Scientist: The target is a bacterial glyoxalase-like domain protein, possibly one domain of a longer chain: MQLTTPLPAVADLERSFRFYRGLFEQEAVLDLGGNLSLSGGFALQQDFDRLAGIPKDSVMRRSNNMELYFETEDFDGFVARLSARKDIDYAHPPRKHPWQQRAVRIYAPDGQLIEVGESMRTIARRFHEEGRRPRRSPH

The starting minibinder is: SSEEMVERLLRLYIEEFGIDPDEHADLVEAVAEFFELFADGFEKLGMSDEDLREFIRRAQRSEFFHEVVREVLEERRQ

The two are predicted to dock like this:
């Protein structure tokens, strides 16, 4: 058994595609009409209630029962792009964890929770470089 | 010390995920090498056990964690 395509439900496919392309560098890889596969390995599904055969009002926004997680090598640049827009729906502002990783959470246009954090490789590299400082003489 | 921080991180990792270190010795050794990348820094930061548990939970979501663990396990098969 294989997991193939996580499938966020979206009300407006073009709006959601612009969101993921603009902020997350996602490109369209397959357009099936009402379903758009993205380069990150997930797809956007318009009319999800019809596809799944469930009541339209059961397709919940802000359920907070899953999230997409992205890492960036340029957290400051990402935060600057968020700050330049008035339409960003923050779950929480940028904050720093005790292990010195910065992260932020926002909601997609249809209420999916997304976390963006500094890459763990960058955090490790920062600590490794700081640990190399020469020992000072006791003068 | 850095060694003590790695041992502390490993103990918390084993507890958090219910790992049997005797059954998963290769995994535990690979995870230790990942923790070594952070140990000196964490020692200086004075992190609490709960802070370290949060880090451990977060790290497993990162591709970097899986990359390091896979590399170490591949090296041990030689």
């Amino acid at each position: 058994m294989q997991l193939t395509t996580p499938l966020p439900a979206v009300a407006d496919l073009e709006r959601s595609f612009r969101f993921y392309r603009g902020l997350f560098e996602q490109e369209a890889v397959l357009d099936l009409g009402g379903n758009l596969s993205l380069s990150g390995g997930f797809a956007l599904q318009q009319d999800f209630d019809r596809l799944a055969g469930i009541p339209k009002d059961s397709v919940m926004r802000r359920s907070n029962n899953m999230e997409l997680y992205f890492e960036t090598e340029d957290f400051d640049g990402f935060v600057a792009r968020l700050s330049a827009r008035k339409d960003i729906d923050y779950a929480h502002p940028p904050r720093k964890h005790p292990w010195q990783q910065r992260a932020v959470r926002i909601y997609a246009p249809d209420g999916q929770l997304i976390e963006v954090g500094e890459s763990m490789r960058t955090i490790a590299r920062r600590f490794h470089e700081e640990g190399r400082r020469p020992r000072r003489s006791p003068h | 010390s850095s060694e003590e921080m790695v041992e502390r991180l490993l103990r918390l990792y084993i507890e958090e995920f219910g790992i049997d270190p005797d059954e998963h010795a290769d995994l535990v050794e690979a995870v230790a090498e990942f923790f070594e990348l952070f140990a000196d820094g964490f020692e200086k930061l004075g992190m609490s056990d709960e802070d370290l548990r949060e880090f451990i939970r977060r790290a497993q979501r990162s591709e970097f964690f899986h990359e390091v663990v896979r590399e170490v396990l591949e090296e041990r098969r030689q």

How does it sit?

Colleague: The complexes are models, so every binding outcome is a prediction too. The binder's second and third helices surround the target's W99 loop and the helix face bearing M120, I123, A124 and F127. Its third helix also reaches charged target strands, and its fourth meets the target's R121.

Scientist: Binder L37 grazes the target's A124 and F127, while binder F42 rests on W99 and F127. Is predicted binding preserved, improved or reduced following L37E and F42W?

Colleague: Preserved. Binder E37 hydrogen-bonds to the target's H128, and the tryptophan keeps phenylalanine's partners. Binder F38 loses the target's F127, which may offset any gain.

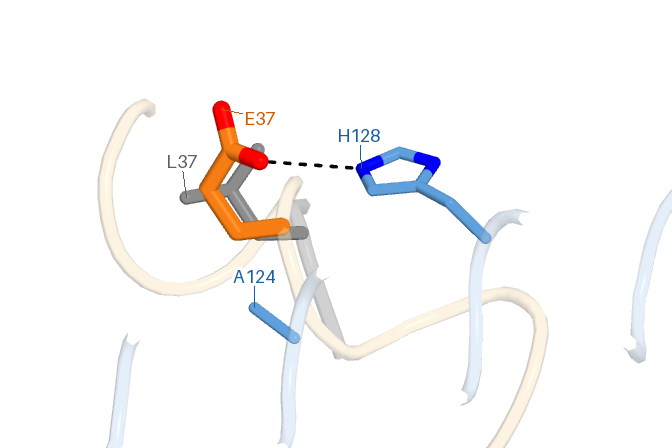
L37E beside target A124 and H128, with old side chains gray, new ones orange and target residues blue. Throughout, dashed lines are the polar contacts of just the one model drawn; the text counts only contacts that most of the models share.

Scientist: Binder S2 and L9, in the first helix, make no lasting target contact; D51 touches the target's P98. Is modelled binding impaired by S2A, L9M and D51E?

Colleague: No, it's preserved. The first two stay off the interface, and glutamate keeps both the charge and the contact.

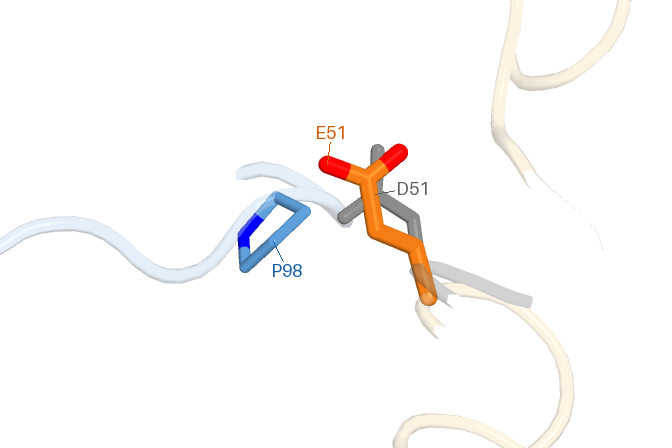
D51E beside target P98.

Scientist: Binder E54 and R58 lie against the target's W99, and the arginine pairs with target E115 near the positive R105. Evaluate E54D with R58I: better, worse or equivalent?

Colleague: Predicted equivalent. Both still touch the target's W99. The salt bridge goes, but so does a likely repulsion, and these may cancel.

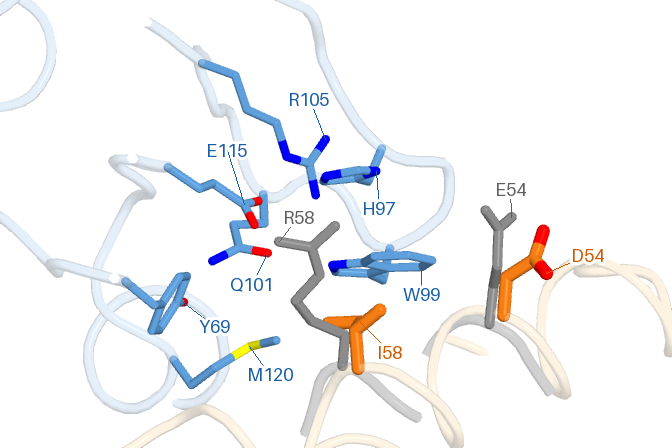
R58I and E54D near target W99, R105 and E115.

Scientist: Binder F55 touches the target's W99 and M120. Binder R61 lies on target Y69, near R105, forming salt bridges with target E67 and E115. Would you keep the F55H, R61Q variant or drop it?

Colleague: Either way; predicted binding doesn't shift. Histidine retains only the target's W99, glutamine only Y69. A new hydrogen bond from binder R58 to target Q101 may compensate.

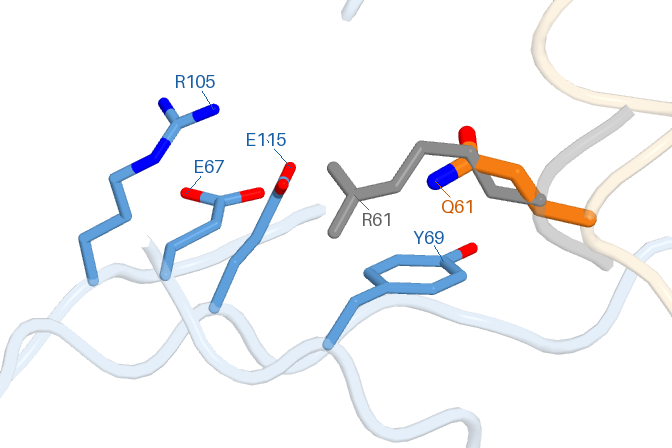
R61Q near target E67, Y69, R105 and E115.

Scientist: Binder F38 covers the target's I123, A124 and F127. Tell me what F38M does to predicted affinity, together with F55A at the W99 and M120 contact.

Colleague: Leaves it unchanged. Methionine, also large and nonpolar, covers the same patch. Alanine loses the target's M120 but keeps W99, so a ring at binder position 55 seems dispensable.

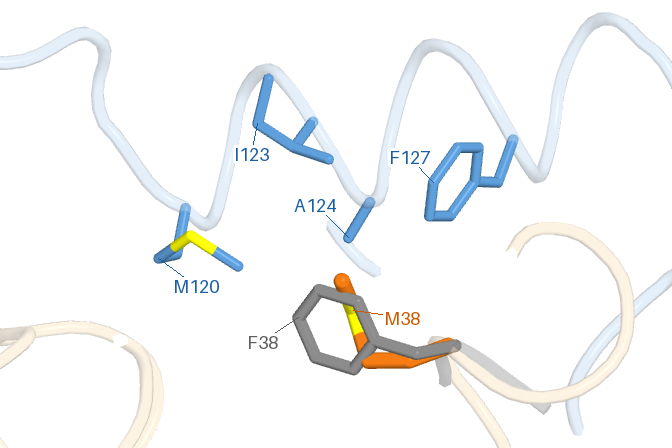
F38M against target M120, I123, A124 and F127.

Scientist: Binder S62 hydrogen-bonds to the target's E71 and touches M120. Binder F64 lies over target M120 and R121, and the binder's own E67 pairs with that arginine. What do S62H, F64D and E67D do to predicted binding?

Colleague: They reduce it greatly, leaving no reliable placement. Aspartate against the target's M120 could be costly, but so could the bulkier histidine or the shortened salt-bridge partner.

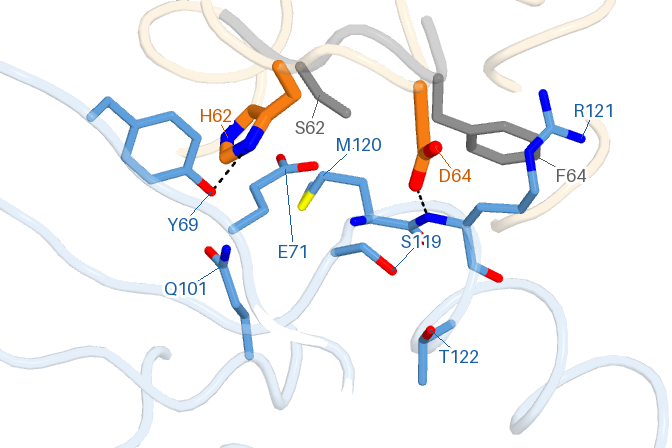
F64D and S62H near target E71, M120 and R121.

Scientist: Is modelled binding impaired by R61S and F64I, replacing the arginine that bridges target E67 and E115 and the ring over M120 and R121?

Colleague: No, it holds. Isoleucine keeps the ring's contacts and adds target P138. Serine touches only target Y69, but binder R58 now pairs with target E67, perhaps standing in.

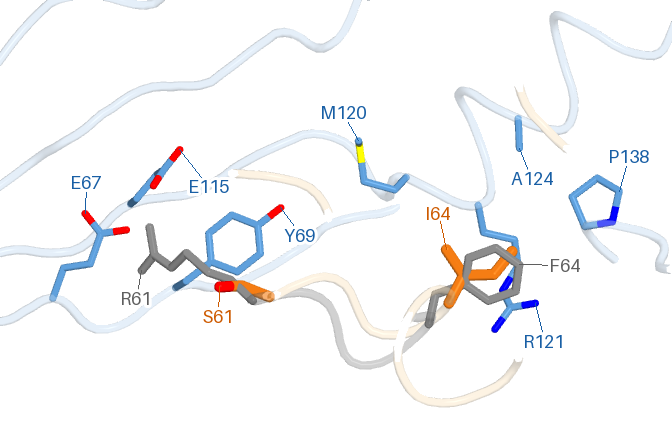
F64I and R61S near target E67, Y69, M120, R121 and P138.

Scientist: Besides F38 on the target helix, binder L45 touches target Q100 and F127, and binder loop residue M47 touches P98 and W99. Is F38Y, L45S, M47Q better, worse or equivalent?

Colleague: A worse binder in the prediction, with no dependable pose. All three add polarity to a largely nonpolar interface, a plausible cause, though none is singled out.

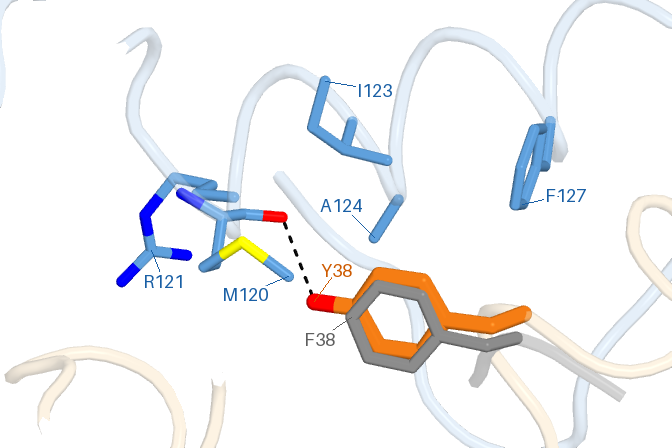
F38Y near target I123, A124 and F127.

Scientist: Take D51A, where aspartate meets the target's P98, and F64Y, over its M120 and R121. Keep or drop?

Colleague: Either way; computed binding stays level. Both contacts persist, suggesting that binder position 51 needs no charge and 64 has room for a hydroxyl.

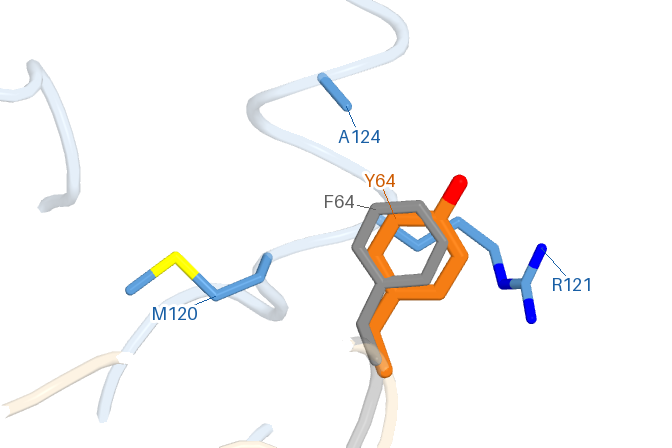
F64Y beside target M120, R121 and A124.

Scientist: Binder F55 spans the target's W99 and M120, and binder A59 just brushes M120. What do F55Q and A59L do to predicted affinity?

Colleague: Lower it sharply, and the pose becomes uncertain. Since position 55 tolerates histidine and alanine, I suspect leucine crowds a tight spot, though glutamine may contribute.

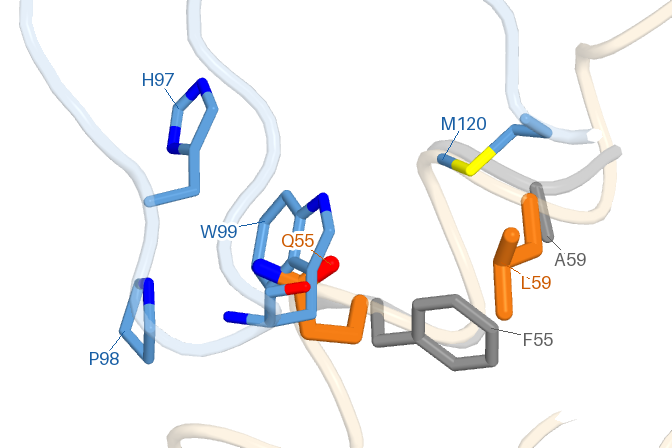
F55Q and A59L near target W99 and M120, with the variant laid onto the earlier design's pose.

Scientist: Is predicted binding preserved, improved or reduced following L37M, at the fringe of target A124 and F127, and F64M, over M120 and R121?

Colleague: Preserved. Binder M37 stays marginal, while M64 keeps the ring's partners and adds target A124. Nonpolar bulk seems sufficient there.

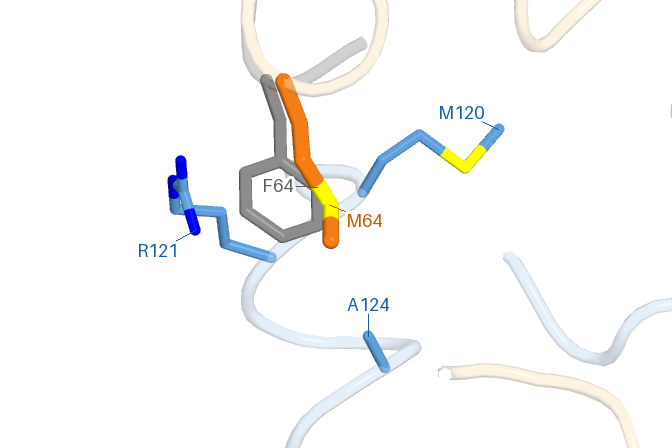
F64M against target M120, R121 and A124.

Scientist: Binder G41, in the second helix, only skims the target's F127. Is modelled binding impaired by G41P, combined with F64Y over M120 and R121?

Colleague: Not at all; it's enhanced, making this the best design so far. Proline settles against target F127 and R132, though binder L45 loses F127. Tyrosine keeps the old contacts and appeared in a neutral variant earlier, so proline's added surface is the likelier cause. Both substitutions carry forward.

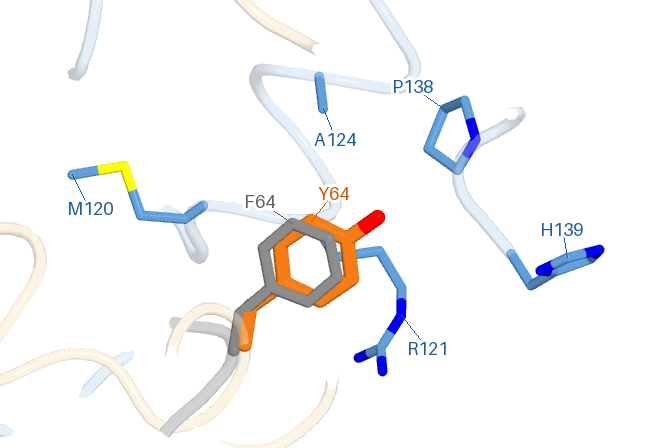
F64Y near target M120, R121 and A124.

Scientist: On that design, evaluate E3P, F38S and F55Y. Binder E3 has no regular target partner, F38 covers the target helix, and F55 touches its W99 and M120.

Colleague: A far worse binder by prediction, with no trustworthy placement. Serine probably leaves the nonpolar patch uncovered, but tyrosine could crowd the interface or proline disturb the first helix.

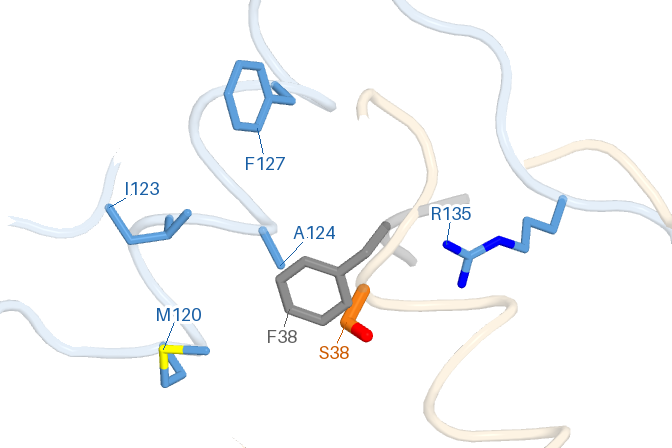
F38S near target I123, A124 and F127.

Scientist: Binder F42 touches the target's W99 and F127, and binder E67 pairs with target R121. Keep or drop the F42N, E67Q variant?

Colleague: Drop it; predicted binding suffers badly and the pose is unresolved. A small amide probably cannot replace a ring between aromatics, although losing the acid may matter too.

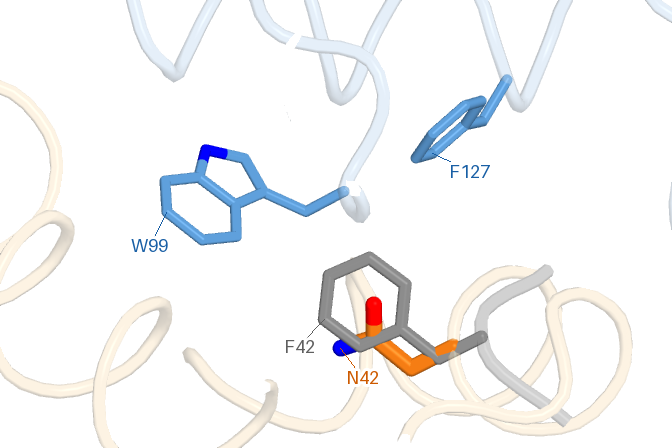
F42N near target W99 and F127.

Scientist: Tell me what F42Y, L45K and E54M do to predicted affinity. Binder F42 touches those same aromatics, L45 the target's Q100, and E54 its W99.

Colleague: They leave it unchanged. Those contacts survive, and tyrosine hydrogen-bonds to the backbone of target W99. Binder E36 gains a salt bridge to target R135 while binder R61 loses its bridge to E115, so the changes may balance.

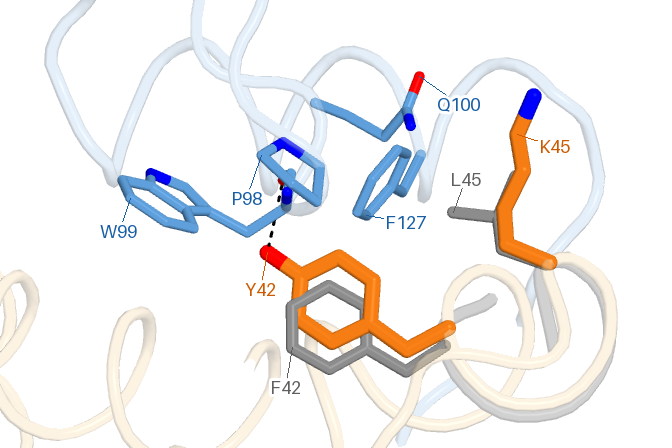
F42Y and L45K near target W99, Q100 and F127.

Scientist: Binder D40 has no stable target contact, and F42 sits against target W99 and F127. Binder R58 touches target Y69, W99 and M120, pairing with E115 near R105. How does predicted binding respond to D40W, F42Y and R58Q?

Colleague: It improves, and all three enter the best design so far. Tryptophan reaches target F127 and R132, and tyrosine again bonds to W99's backbone. Glutamine hydrogen-bonds to target Q101 and E115 without placing a positive charge beside R105. Each could help, but none is isolated.

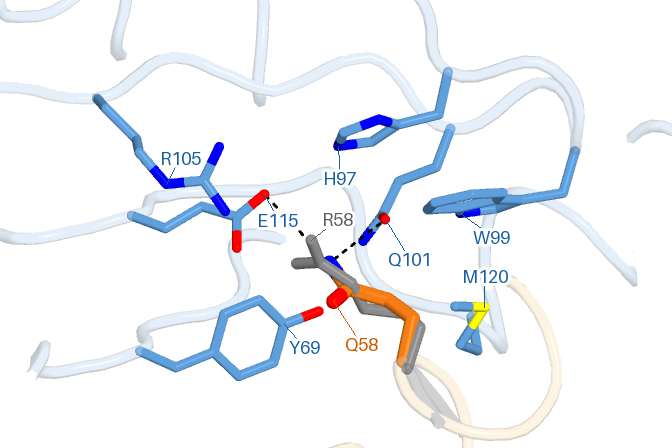
R58Q near target Y69, W99, Q101, R105 and E115.

Scientist: Is modelled binding impaired by D51E and E54G, in the third helix, where the old residues touch target P98 and W99 respectively?

Colleague: Not at all; it's enhanced, and both are kept. Glutamate still touches the target's P98, glycine hardly reaches W99, and binder W40 loses target F127. These contacts don't explain the gain.

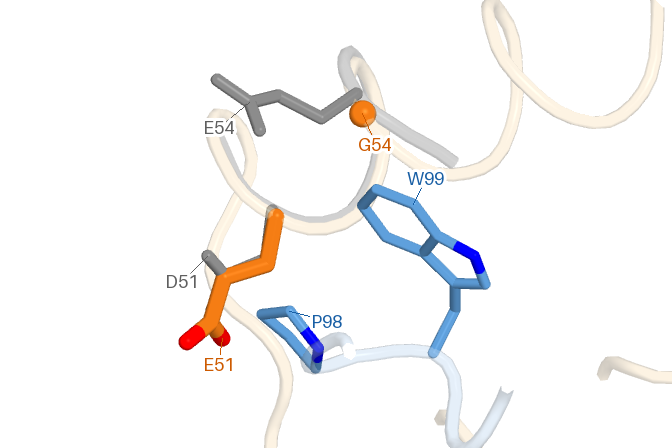
D51E and E54G beside target P98 and W99.

Scientist: Which design is best overall?

Colleague: That one, carrying D40W, G41P, F42Y, D51E, E54G, R58Q and F64Y. It is predicted to bind far better than the start, with a confidently modelled interface: SSEEMVERLLRLYIEEFGIDPDEHADLVEAVAEFFELFAWPYEKLGMSDEELRGFIRQAQRSEYFHEVVREVLEERRQ

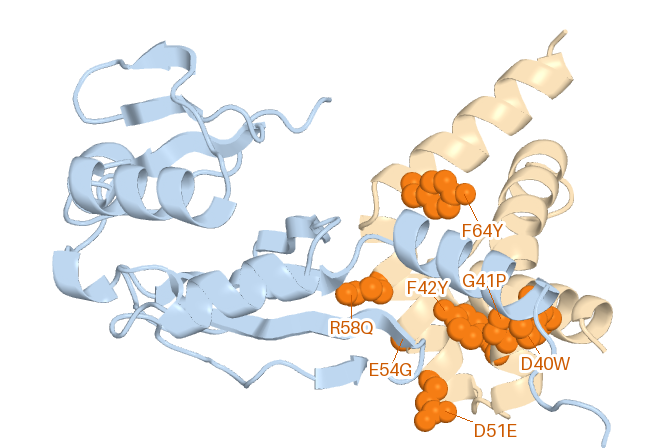
The final complex, with the target pale blue, the binder pale orange and side chains that differ from the start as orange spheres.

Scientist: So what does this target want?

Colleague: The predictions favor nonpolar cover over its W99 loop and M120 to F127 helix face. On the binder, that means phenylalanine or methionine at 38, an aromatic at 42, and a sizeable hydrophobic or aromatic residue at 64. The best design adds tryptophan at 40 and proline at 41 against the target helix, a tyrosine hydroxyl at 42 for the loop backbone, and glutamine at 58 for target Q101 and E115. Binder positions 37, 51, 54 and 61 accept varied side chains.

Binder M47, A59, S62 and E67 are safest retained, since they change only in variants predicted to bind worse. Avoid small polar or charged residues at 38, 42 and 64, and extra bulk at 59, remembering that each warning comes from combined substitutions.